# A helical minibinder against a Nocardia DUF4254 domain-containing protein

Target sequence: MLWFGHDLAVLHEKRLVGRGGTGPDTDPTSIVENKRRRIELVMAIDDWIVRNLPQHRLGATLHTETVGSVIDRLAEASVRAHHALMTLDANNEMLHSAWHHLAELSDAYDDLVRDVLAGRRRLPAW

Starting binder sequence: NEKEILIILVKIVLELIKIARKSLKAKLKKVKKSGNPKKTKSIEKLLSIFDRIYDKRKKIVEKI

Predicted complex (target, then binder):
Amino acid sequence: MLWFGHDLAVLHEKRLVGRGGTGPDTDPTSIVENKRRRIELVMAIDDWIVRNLPQHRLGATLHTETVGSVIDRLAEASVRAHHALMTLDANNEMLHSAWHHLAELSDAYDDLVRDVLAGRRRLPAW
Amino acid sequence: NEKEILIILVKIVLELIKIARKSLKAKLKKVKKSGNPKKTKSIEKLLSIFDRIYDKRKKIVEKI
């Protein structure tokens, strides 16, 4: 399970390098395969959640974001923040914006996790 | 097992935050060598945010 977040970060890292315009990671087939693999990882995360949590609890939170999709956004935000740290000046506004965005997504993930688990405690059919 | 699921979900973010803190600490070391206090404070501010996030989540795992 912990490996899925790491694998998504690797795929986002390859996508960012591909925008640099060199190597096999920049060709259209590699870009499509990268997206397909990320979708597979998101679906695997969400499938694991469904198998391990009662479906009633998941219904309480379903209309916003899935856990897999938030982890994917976290991985992308992490890669973008690290790229900005390596390429931009330490007091650059875009660098700080990227790192604040990562912090905000981290908080949103905590809220999602609490909603998924607390929904079981709060979902005796209201 | 709900506690085990919560631990796994929190650990995913903990790993991302550990990597983030490591990167900021490395950058801070380089920026301190340049002797520019504005750049040093900029990175220290970011690191302090992620130190607080890390401590909060580490405490959640320890209580479980």
């Amino acid at each position: 399970m912990l490996w899925f977040g790491h694998d998504l970060a690797v795929l986002h890292e390859k996508r960012l390098v591909g925008r640099g315009g060199t190597g096999p990671d920049t060709d259209p087939t590699s870009i499509v395969e990268n997206k397909r693999r990320r979708i597979e990882l998101v679906m695997a995360i969400d499938d694991w959640i469904v198998r391990n949590l009662p479906q009633h609890r998941l219904g309480a939170t379903l209309h916003t974001e899935t856990v897999g999709s938030v982890i994917d956004r976290l991985a992308e935000a992490s890669v973008r923040a690290h790229h900005a740290l390596m390429t931009l000046d330490a007091n650059n506004e875009m660098l700080h914006s990227a790192w604040h965005h990562l912090a905000e997504l981290s908080d949103a993930y905590d809220d999602l996790v609490r909603d998924v688990l607390a929904g079981r405690r709060r979902l005796p059919a209201w | 097992n709900e506690k085990e699921i919560l631990i796994i979900l929190v650990k995913i973010v903990l790993e991302l935050i550990k990597i983030a803190r490591k990167s900021l600490k490395a950058k801070l070391k380089k920026v301190k060598k340049s002797g520019n206090p504005k750049k040093t404070k900029s990175i220290e501010k970011l690191l302090s945010i992620f130190d607080r996030i890390y401590d909060k989540r580490k405490k959640i795992v320890e209580k479980i």

The site on this Nocardia protein was a long, mostly helical surface. The binder's first helix ran from a hydrophobic patch around target Trp48, Leu53, Val113 and Leu117, past Tyr109, to His82 and Trp99. Its second helix returned along the target's acidic Asp107 and Asp110 toward Arg114.

All structures and binding outcomes here were computed, not measured. Each variant was made from, and compared with, the best design so far, called the baseline.

## The acidic stretch and its neighbors

The first variant changed binder isoleucine 8 to glutamine, arginine 57 to glutamate and isoleucine 60 to phenylalanine. Predicted affinity increased, and it became the baseline. Ile60 had lacked a steady partner, whereas Phe60 lay against target Val113, Arg114 and Leu117. Gln8 kept target Trp48 but lost Met1. Glu57 gave up the arginine's hydrogen bonds to target Ser106 and salt bridges to Asp107 and Asp110, leaving a negative charge beside Asp110, although binder Lys56 now paired with Asp107. The new aromatic packing may have outweighed those losses, but no substitution was tested alone.

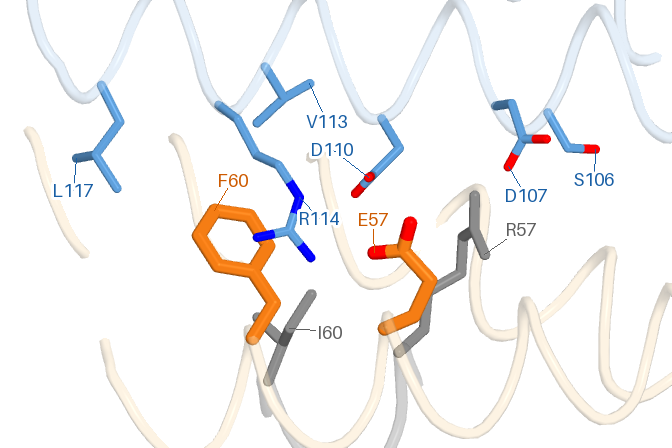
Arginine 57 to glutamate and isoleucine 60 to phenylalanine, with old side chains gray, new ones orange, and target residues including Asp110, Arg114 and Leu117 blue. Dashes in these pictures mark polar contacts in a single prediction; the description keeps to bonds found in a majority of the models.

Changing binder isoleucine 49 to leucine left predicted affinity about the same, so the baseline stood. Leucine rested against target His100 and Ala103, which isoleucine had only grazed, but the fuller contact brought no evident benefit.

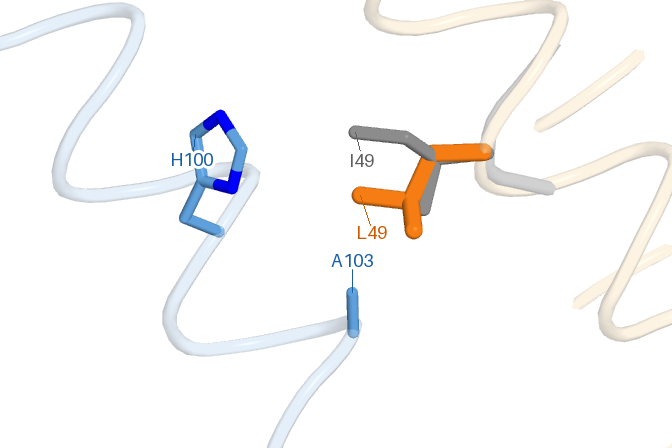
Isoleucine 49 to leucine, beside target His100 and Ala103.

## The hydrophobic face of the first helix

With leucine 9 changed to valine and leucine 24 to methionine, the binder scored far below the baseline. Leu9 had contacted target Trp48 and Ile49 and made a backbone hydrogen bond to Tyr109. Val9 touched Trp48, Val67 and Tyr109 but lost Ile49 and that bond, and binder Lys56 lost its hold on target Arg114. Met24 preserved the contacts with target Leu85 and Trp99. That makes the shorter, beta-branched valine the likelier cause, though it was not isolated.

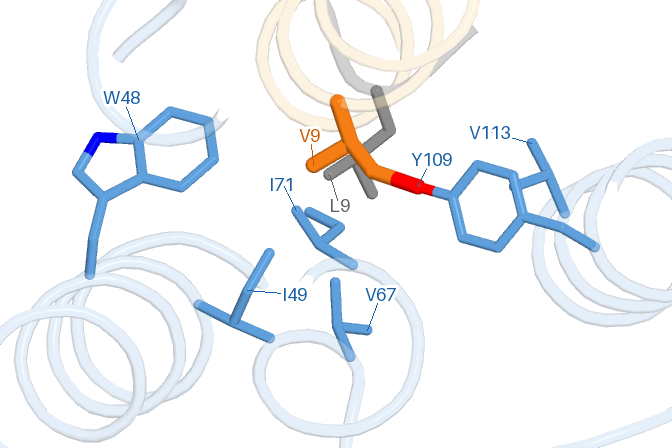
Leucine 9 to valine, among target Trp48, Ile49, Val67 and Tyr109.

The next variant combined leucine 16 to lysine, valine 31 to alanine and glutamate 57 to glutamine. By the model, it was far less likely to bind. It could not be placed reliably on the target, so its contacts are unknown. In the baseline, binder Leu16 sat against target Leu74 and Leu102, Val31 only brushed Ala90, and Glu57 lay beside Asp110. The cost of burying a charged lysine between leucines is the most plausible explanation.

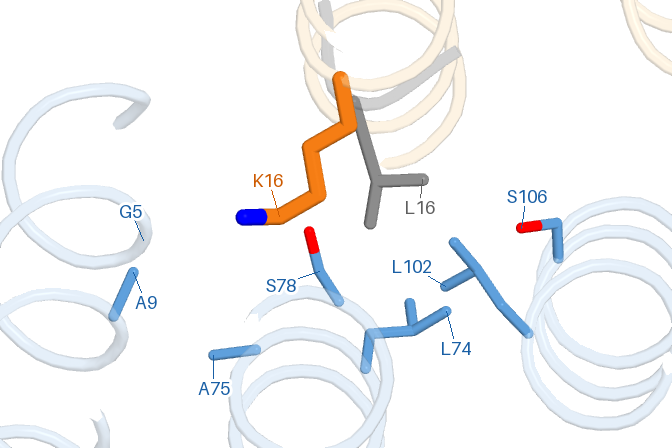
Leucine 16 to lysine, with the variant laid onto the earlier design's pose near target Leu74, Ser78 and Leu102.

Leucine 6 to phenylalanine, together with alanine 20 to serine, scored above the baseline, and both were carried forward. Binder Phe6 kept target Leu53 and Leu117 and added Val116, while Leu9 gained target Val113. Ser20 lay against target Trp99 as alanine had. The larger ring probably filled the hydrophobic patch better, although the serine may also have contributed.

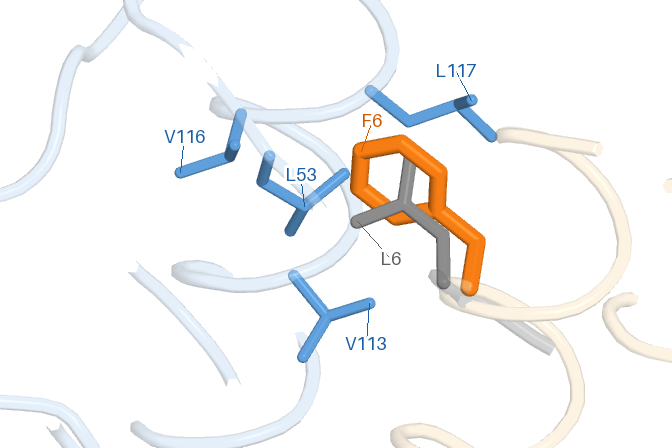
Leucine 6 to phenylalanine, with target Leu53, Val113, Val116 and Leu117.

Isoleucine 12 to phenylalanine scored about level with the new baseline and was not kept. Binder Ile12 had touched target Leu2, and the ring also reached Gly5, Ile71, Leu74 and Tyr109. There was evidently room for an aromatic side chain, but the contacts do not explain why filling it gained nothing.

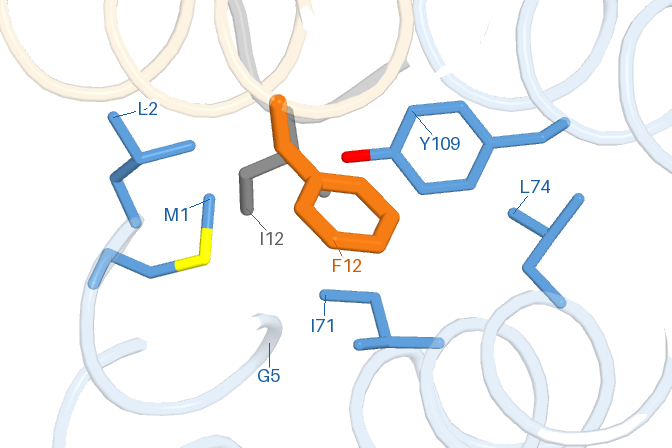
Isoleucine 12 to phenylalanine, among target Leu2, Gly5, Ile71, Leu74 and Tyr109.

When valine 13 went to tryptophan and serine 23 to leucine, predicted affinity decreased. Binder Trp13 kept target Ser106 and Tyr109 and extended to Asp110, but nearby Leu9 and Leu16 lost target Val113 and Leu102, respectively. Leu23 touched target His82 without the serine's hydrogen bond, although binder Ser20 formed one instead. Either the bulky indole disturbing its neighbors or the loss of the hydroxyl could have been responsible.

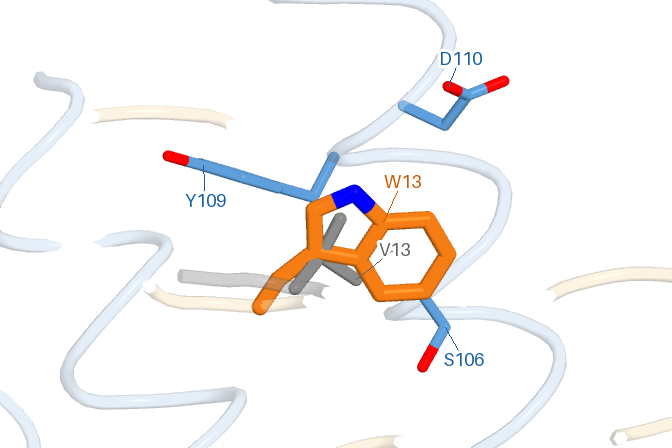
Valine 13 to tryptophan, beside target Ser106, Tyr109 and Asp110.

A variant changing phenylalanine 6 to leucine and phenylalanine 50 to leucine was expected to be a weaker binder. Leu6 touched target Val113 and Leu117 but no longer Leu53 or Val116. On the second helix, Leu50 kept target Trp99 and lost Leu102 and Ala103. Both smaller side chains seem to have covered less hydrophobic surface, and their shares of the cost cannot be separated.

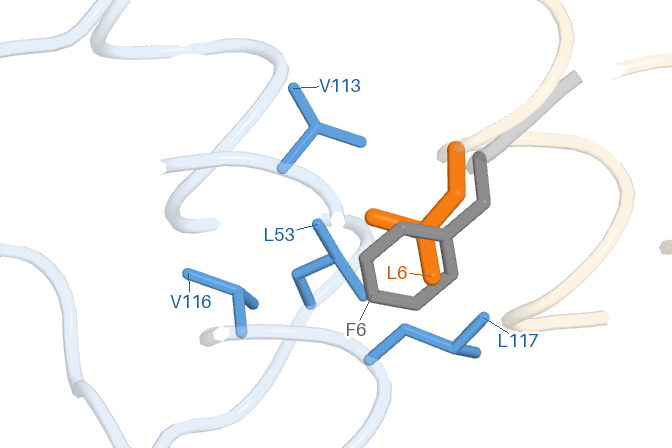
Phenylalanine 6 to leucine, with target Leu53, Val113, Val116 and Leu117.

Isoleucine 5 to valine, made alone, increased predicted affinity and entered the baseline. Binder Val5 met the same target residues as isoleucine: Trp48, Asn52 and Leu53. Elsewhere, binder Lys56 lost a salt bridge to target Asp111, along with its close side-chain approach to the like-charged Arg114. The smaller residue may have fitted more comfortably, but the contacts offer no clear reason.

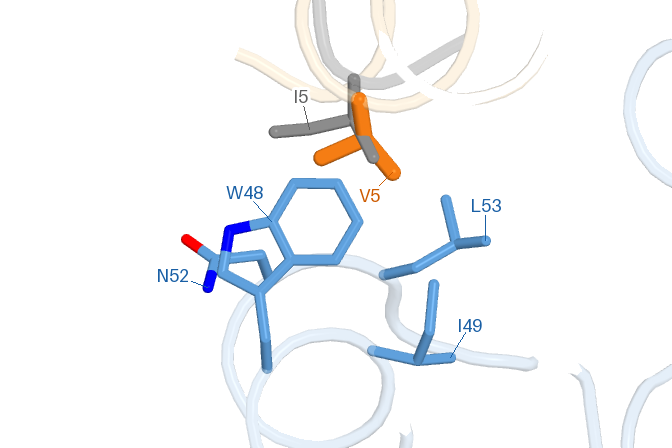
Isoleucine 5 to valine, beside target Trp48, Ile49, Asn52 and Leu53.

## Around Tyr109 and Arg114

Pairing leucine 14 to isoleucine with lysine 63 to glutamate made no appreciable difference to predicted affinity, and neither was kept. Binder position 14 had no lasting target contact with either side chain. Glu63 gained a salt bridge to target Arg114, but binder Lys56 lost its backbone hydrogen bond to that arginine, and binder Arg52 lost a salt bridge to target Asp107. These polar changes may have canceled out.

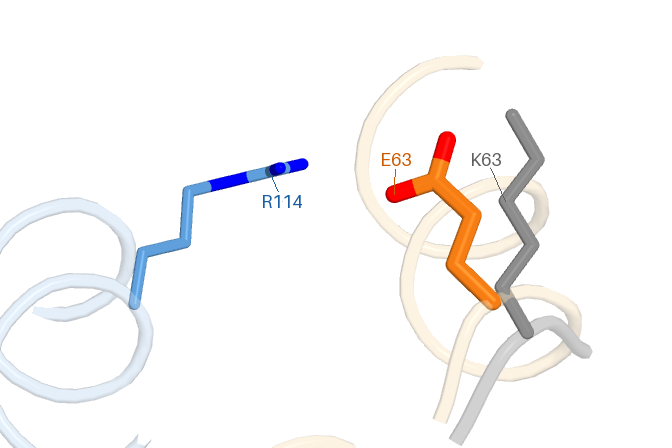
Lysine 63 to glutamate, near target Arg114.

Leucine 9 to proline made the design less likely to bind, by the model. The pose shifted, with binder Pro9 against target Ile71 and Tyr109 instead of Trp48, Ile49 and Val113. The backbone hydrogen bond to Tyr109 passed to binder Phe6, which lost target Val116, while Val5 came away from target Asn52 and Leu53. Proline lacks an amide hydrogen and tends to distort helices. Like valine, it also lacks leucine's reach, which may be the common problem here.

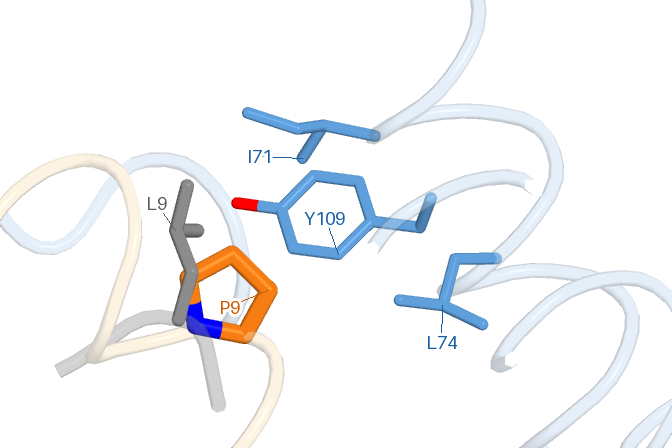
Leucine 9 to proline, with the old binder laid onto the new pose near target Ile71, Leu74 and Tyr109.

With isoleucine 19 changed to glutamine and lysine 56 to arginine, the variant scored about the same as the baseline, which was retained. Binder position 19 still only skimmed target His82. Arg56 preserved the salt bridges to target Asp107 and Asp110 and the backbone hydrogen bond to Arg114. It added packing against Asp110 and Arg114, but brought its charge near that arginine. Either basic residue appeared to suit this acidic stretch.

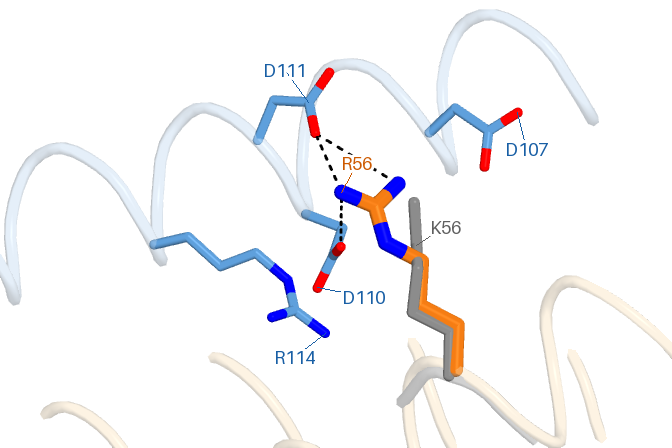
Lysine 56 to arginine, among target Asp107, Asp110, Asp111 and Arg114.

## The binder's termini and the nearby charges

Asparagine 1 to serine left predicted affinity essentially unchanged and was not adopted. Neither residue at this tip of the binder engaged the target consistently.

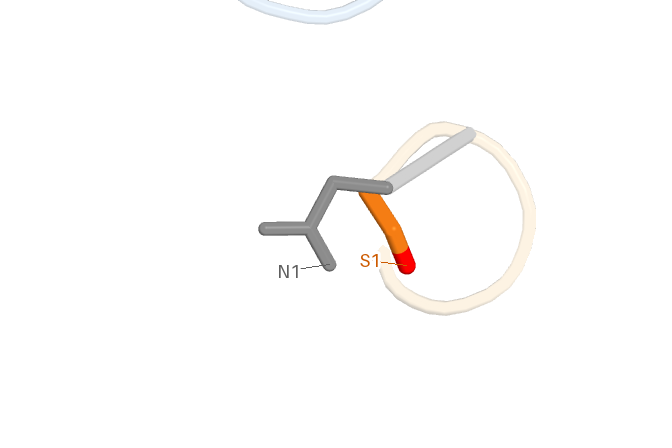
Asparagine 1 to serine, with no target residue close enough to be drawn.

At the other terminus, isoleucine 64 to arginine scored below the baseline. Binder Ile64 had made glancing contact with target Leu117. Arg64 found no steady partner, and binder Phe60 lost target Val113. The isoleucine may have helped seat the phenylalanine ring, so that it mattered more than its own slight contact suggested.

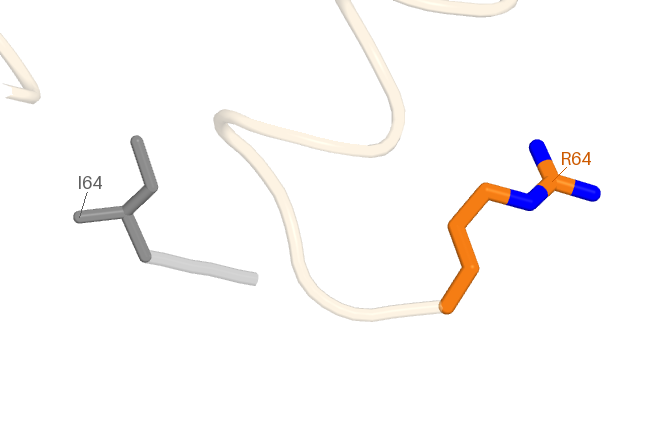
Isoleucine 64 to arginine, with the old binder laid onto the new pose and no target residue close enough to be drawn.

Changing both lysine 56 and isoleucine 64 to glutamate decreased predicted affinity sharply. Binder Glu56 lost the salt bridges to target Asp107 and Asp110 and placed a negative charge near Asp107, probably turning attraction into repulsion. Glu64 still brushed target Leu117, but Phe60 again lost target Val113. Since a charge at position 64 had already been unfavorable alone, both substitutions may have contributed.

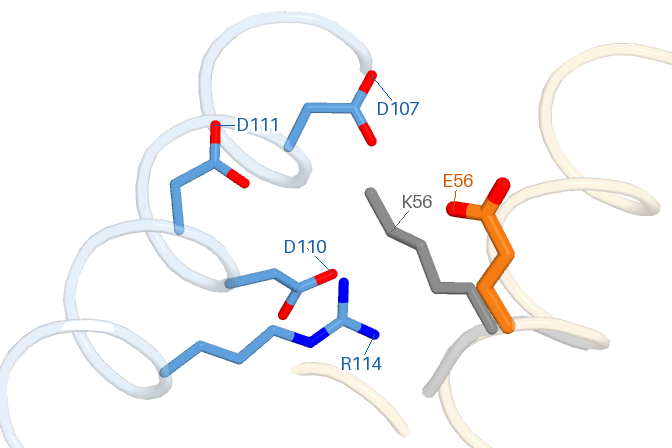
Lysine 56 to glutamate, among target Asp107, Asp110, Asp111 and Arg114.

## The hydrophobic patches and their rims

Phenylalanine 6 to methionine, isoleucine 19 to phenylalanine and leucine 24 to alanine together gave what was expected to be a far weaker binder. Met6 kept the ring's target partners and added Val113, and Phe19 settled against target His82. Ala24, however, kept target Trp99 but lost Leu85. Along the same helix, binder Leu9, Val13 and Leu16 lost target Val113, Ser106 and Leu102, respectively. The helix may have seated less well overall, though no single substitution can be blamed.

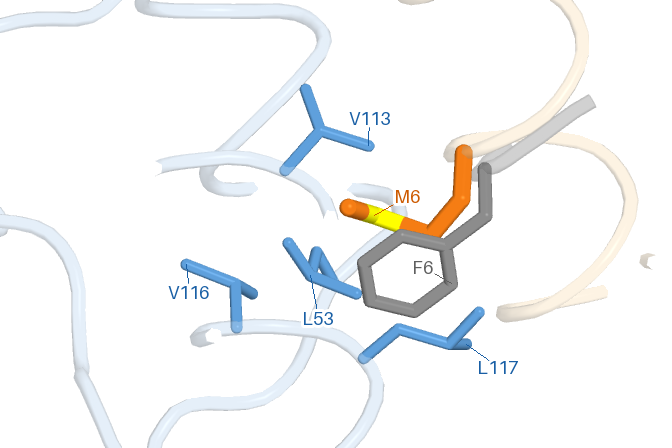
Phenylalanine 6 to methionine, with target Leu53, Val113, Val116 and Leu117.

Another variant combined isoleucine 12 to methionine, isoleucine 53 to leucine and isoleucine 64 to valine. It was about as likely to bind, by the model, and the baseline stayed. Binder Met12 kept target Ile71 and traded Met1 and Leu2 for Tyr109. Binder Leu53 retained target Ala103 and Asp107, and Val64 stayed at the fringe of target Leu117. Preserving hydrophobic character seemed sufficient at these positions.

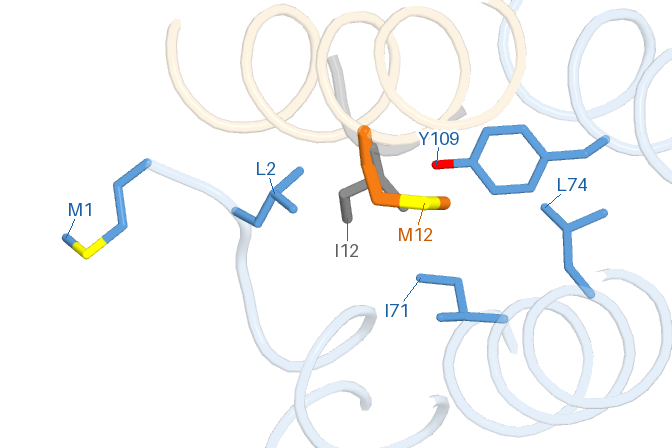
Isoleucine 12 to methionine, among target Met1, Leu2, Ile71 and Tyr109.

Valine 5 to glycine, glutamine 8 to alanine and lysine 27 to methionine jointly decreased predicted affinity. Binder Gly5 scarcely reached target Trp48, Asn52 and Leu53, while Ala8 still touched Trp48. Met27 stayed against target Leu85 but lost the lysine's hydrogen bond to its backbone. Lost packing, glycine's poor helix propensity and the missing bond are all plausible causes.

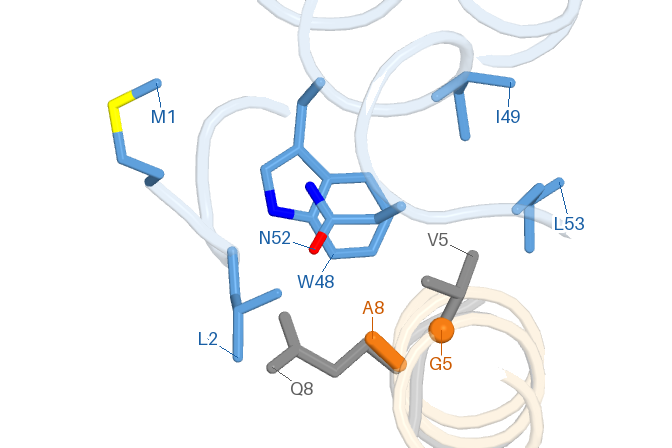
Valine 5 to glycine and glutamine 8 to alanine, near target Trp48, Asn52 and Leu53.

A variant with valine 5 changed to threonine, serine 42 to glutamine and isoleucine 49 to threonine scored roughly level with the baseline and did not replace it. Binder Thr5, similar to valine in shape, kept target Trp48, Asn52 and Leu53, suggesting that size mattered more there than strict hydrophobicity. Gln42 made fuller contact than serine with target Asn91 and His96, and Thr49 only grazed target Ala103.

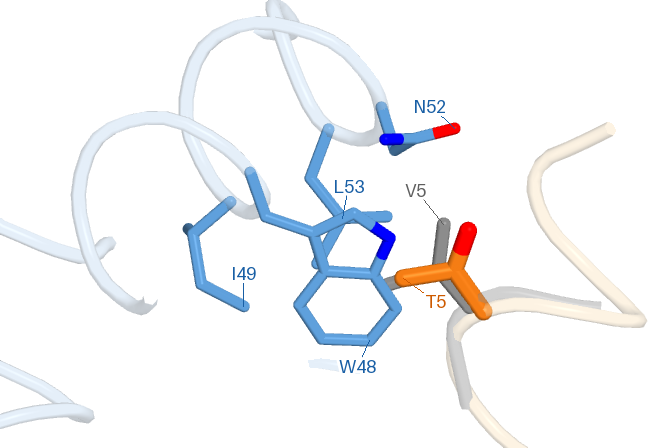
Valine 5 to threonine, beside target Trp48, Ile49, Asn52 and Leu53.

## The whole interface

The best design overall was the baseline established by isoleucine 5 to valine. It also carried leucine 6 to phenylalanine, isoleucine 8 to glutamine, alanine 20 to serine, arginine 57 to glutamate and isoleucine 60 to phenylalanine. It scored far above the starting design, and its interface was predicted with confidence.

Final binder sequence: NEKEVFIQLVKIVLELIKISRKSLKAKLKKVKKSGNPKKTKSIEKLLSIFDRIYDKEKKFVEKI

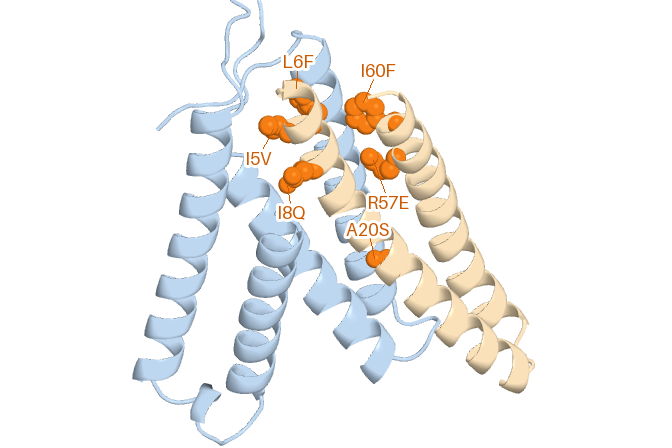
The whole final complex, with the target pale blue, the binder pale orange and the side chains that differ from the start as orange spheres.

The predictions favor a continuous hydrophobic face on the binder, with phenylalanines at positions 6 and 60 around target Leu117, although neither ring was tested alone. Position 5 suits a compact branched residue such as valine against target Trp48 and Leu53. Leucine is favored at position 9, reaching target Trp48 and Ile49, and probably at position 16, between target Leu74 and Leu102. Combined substitutions also argue for keeping binder Leu24 and Phe50 around target Trp99, and the hydrogen bonds from Ser23 and Lys27 to target His82 and Leu85.

Opposite target Asp107 and Asp110, the predictions favor lysine or arginine at binder position 56. Position 12 accepts several hydrophobic residues, and position 64 isoleucine or valine. The changes to avoid appear to be valine or proline at 9, glycine at 5, great bulk at 13, charge at 16 or 64, and an acid at 56. Extra contacts at positions 12, 42, 49 and 63 did not bring higher predicted affinity, so preserving the hydrophobic face and its neighboring positive charge comes first.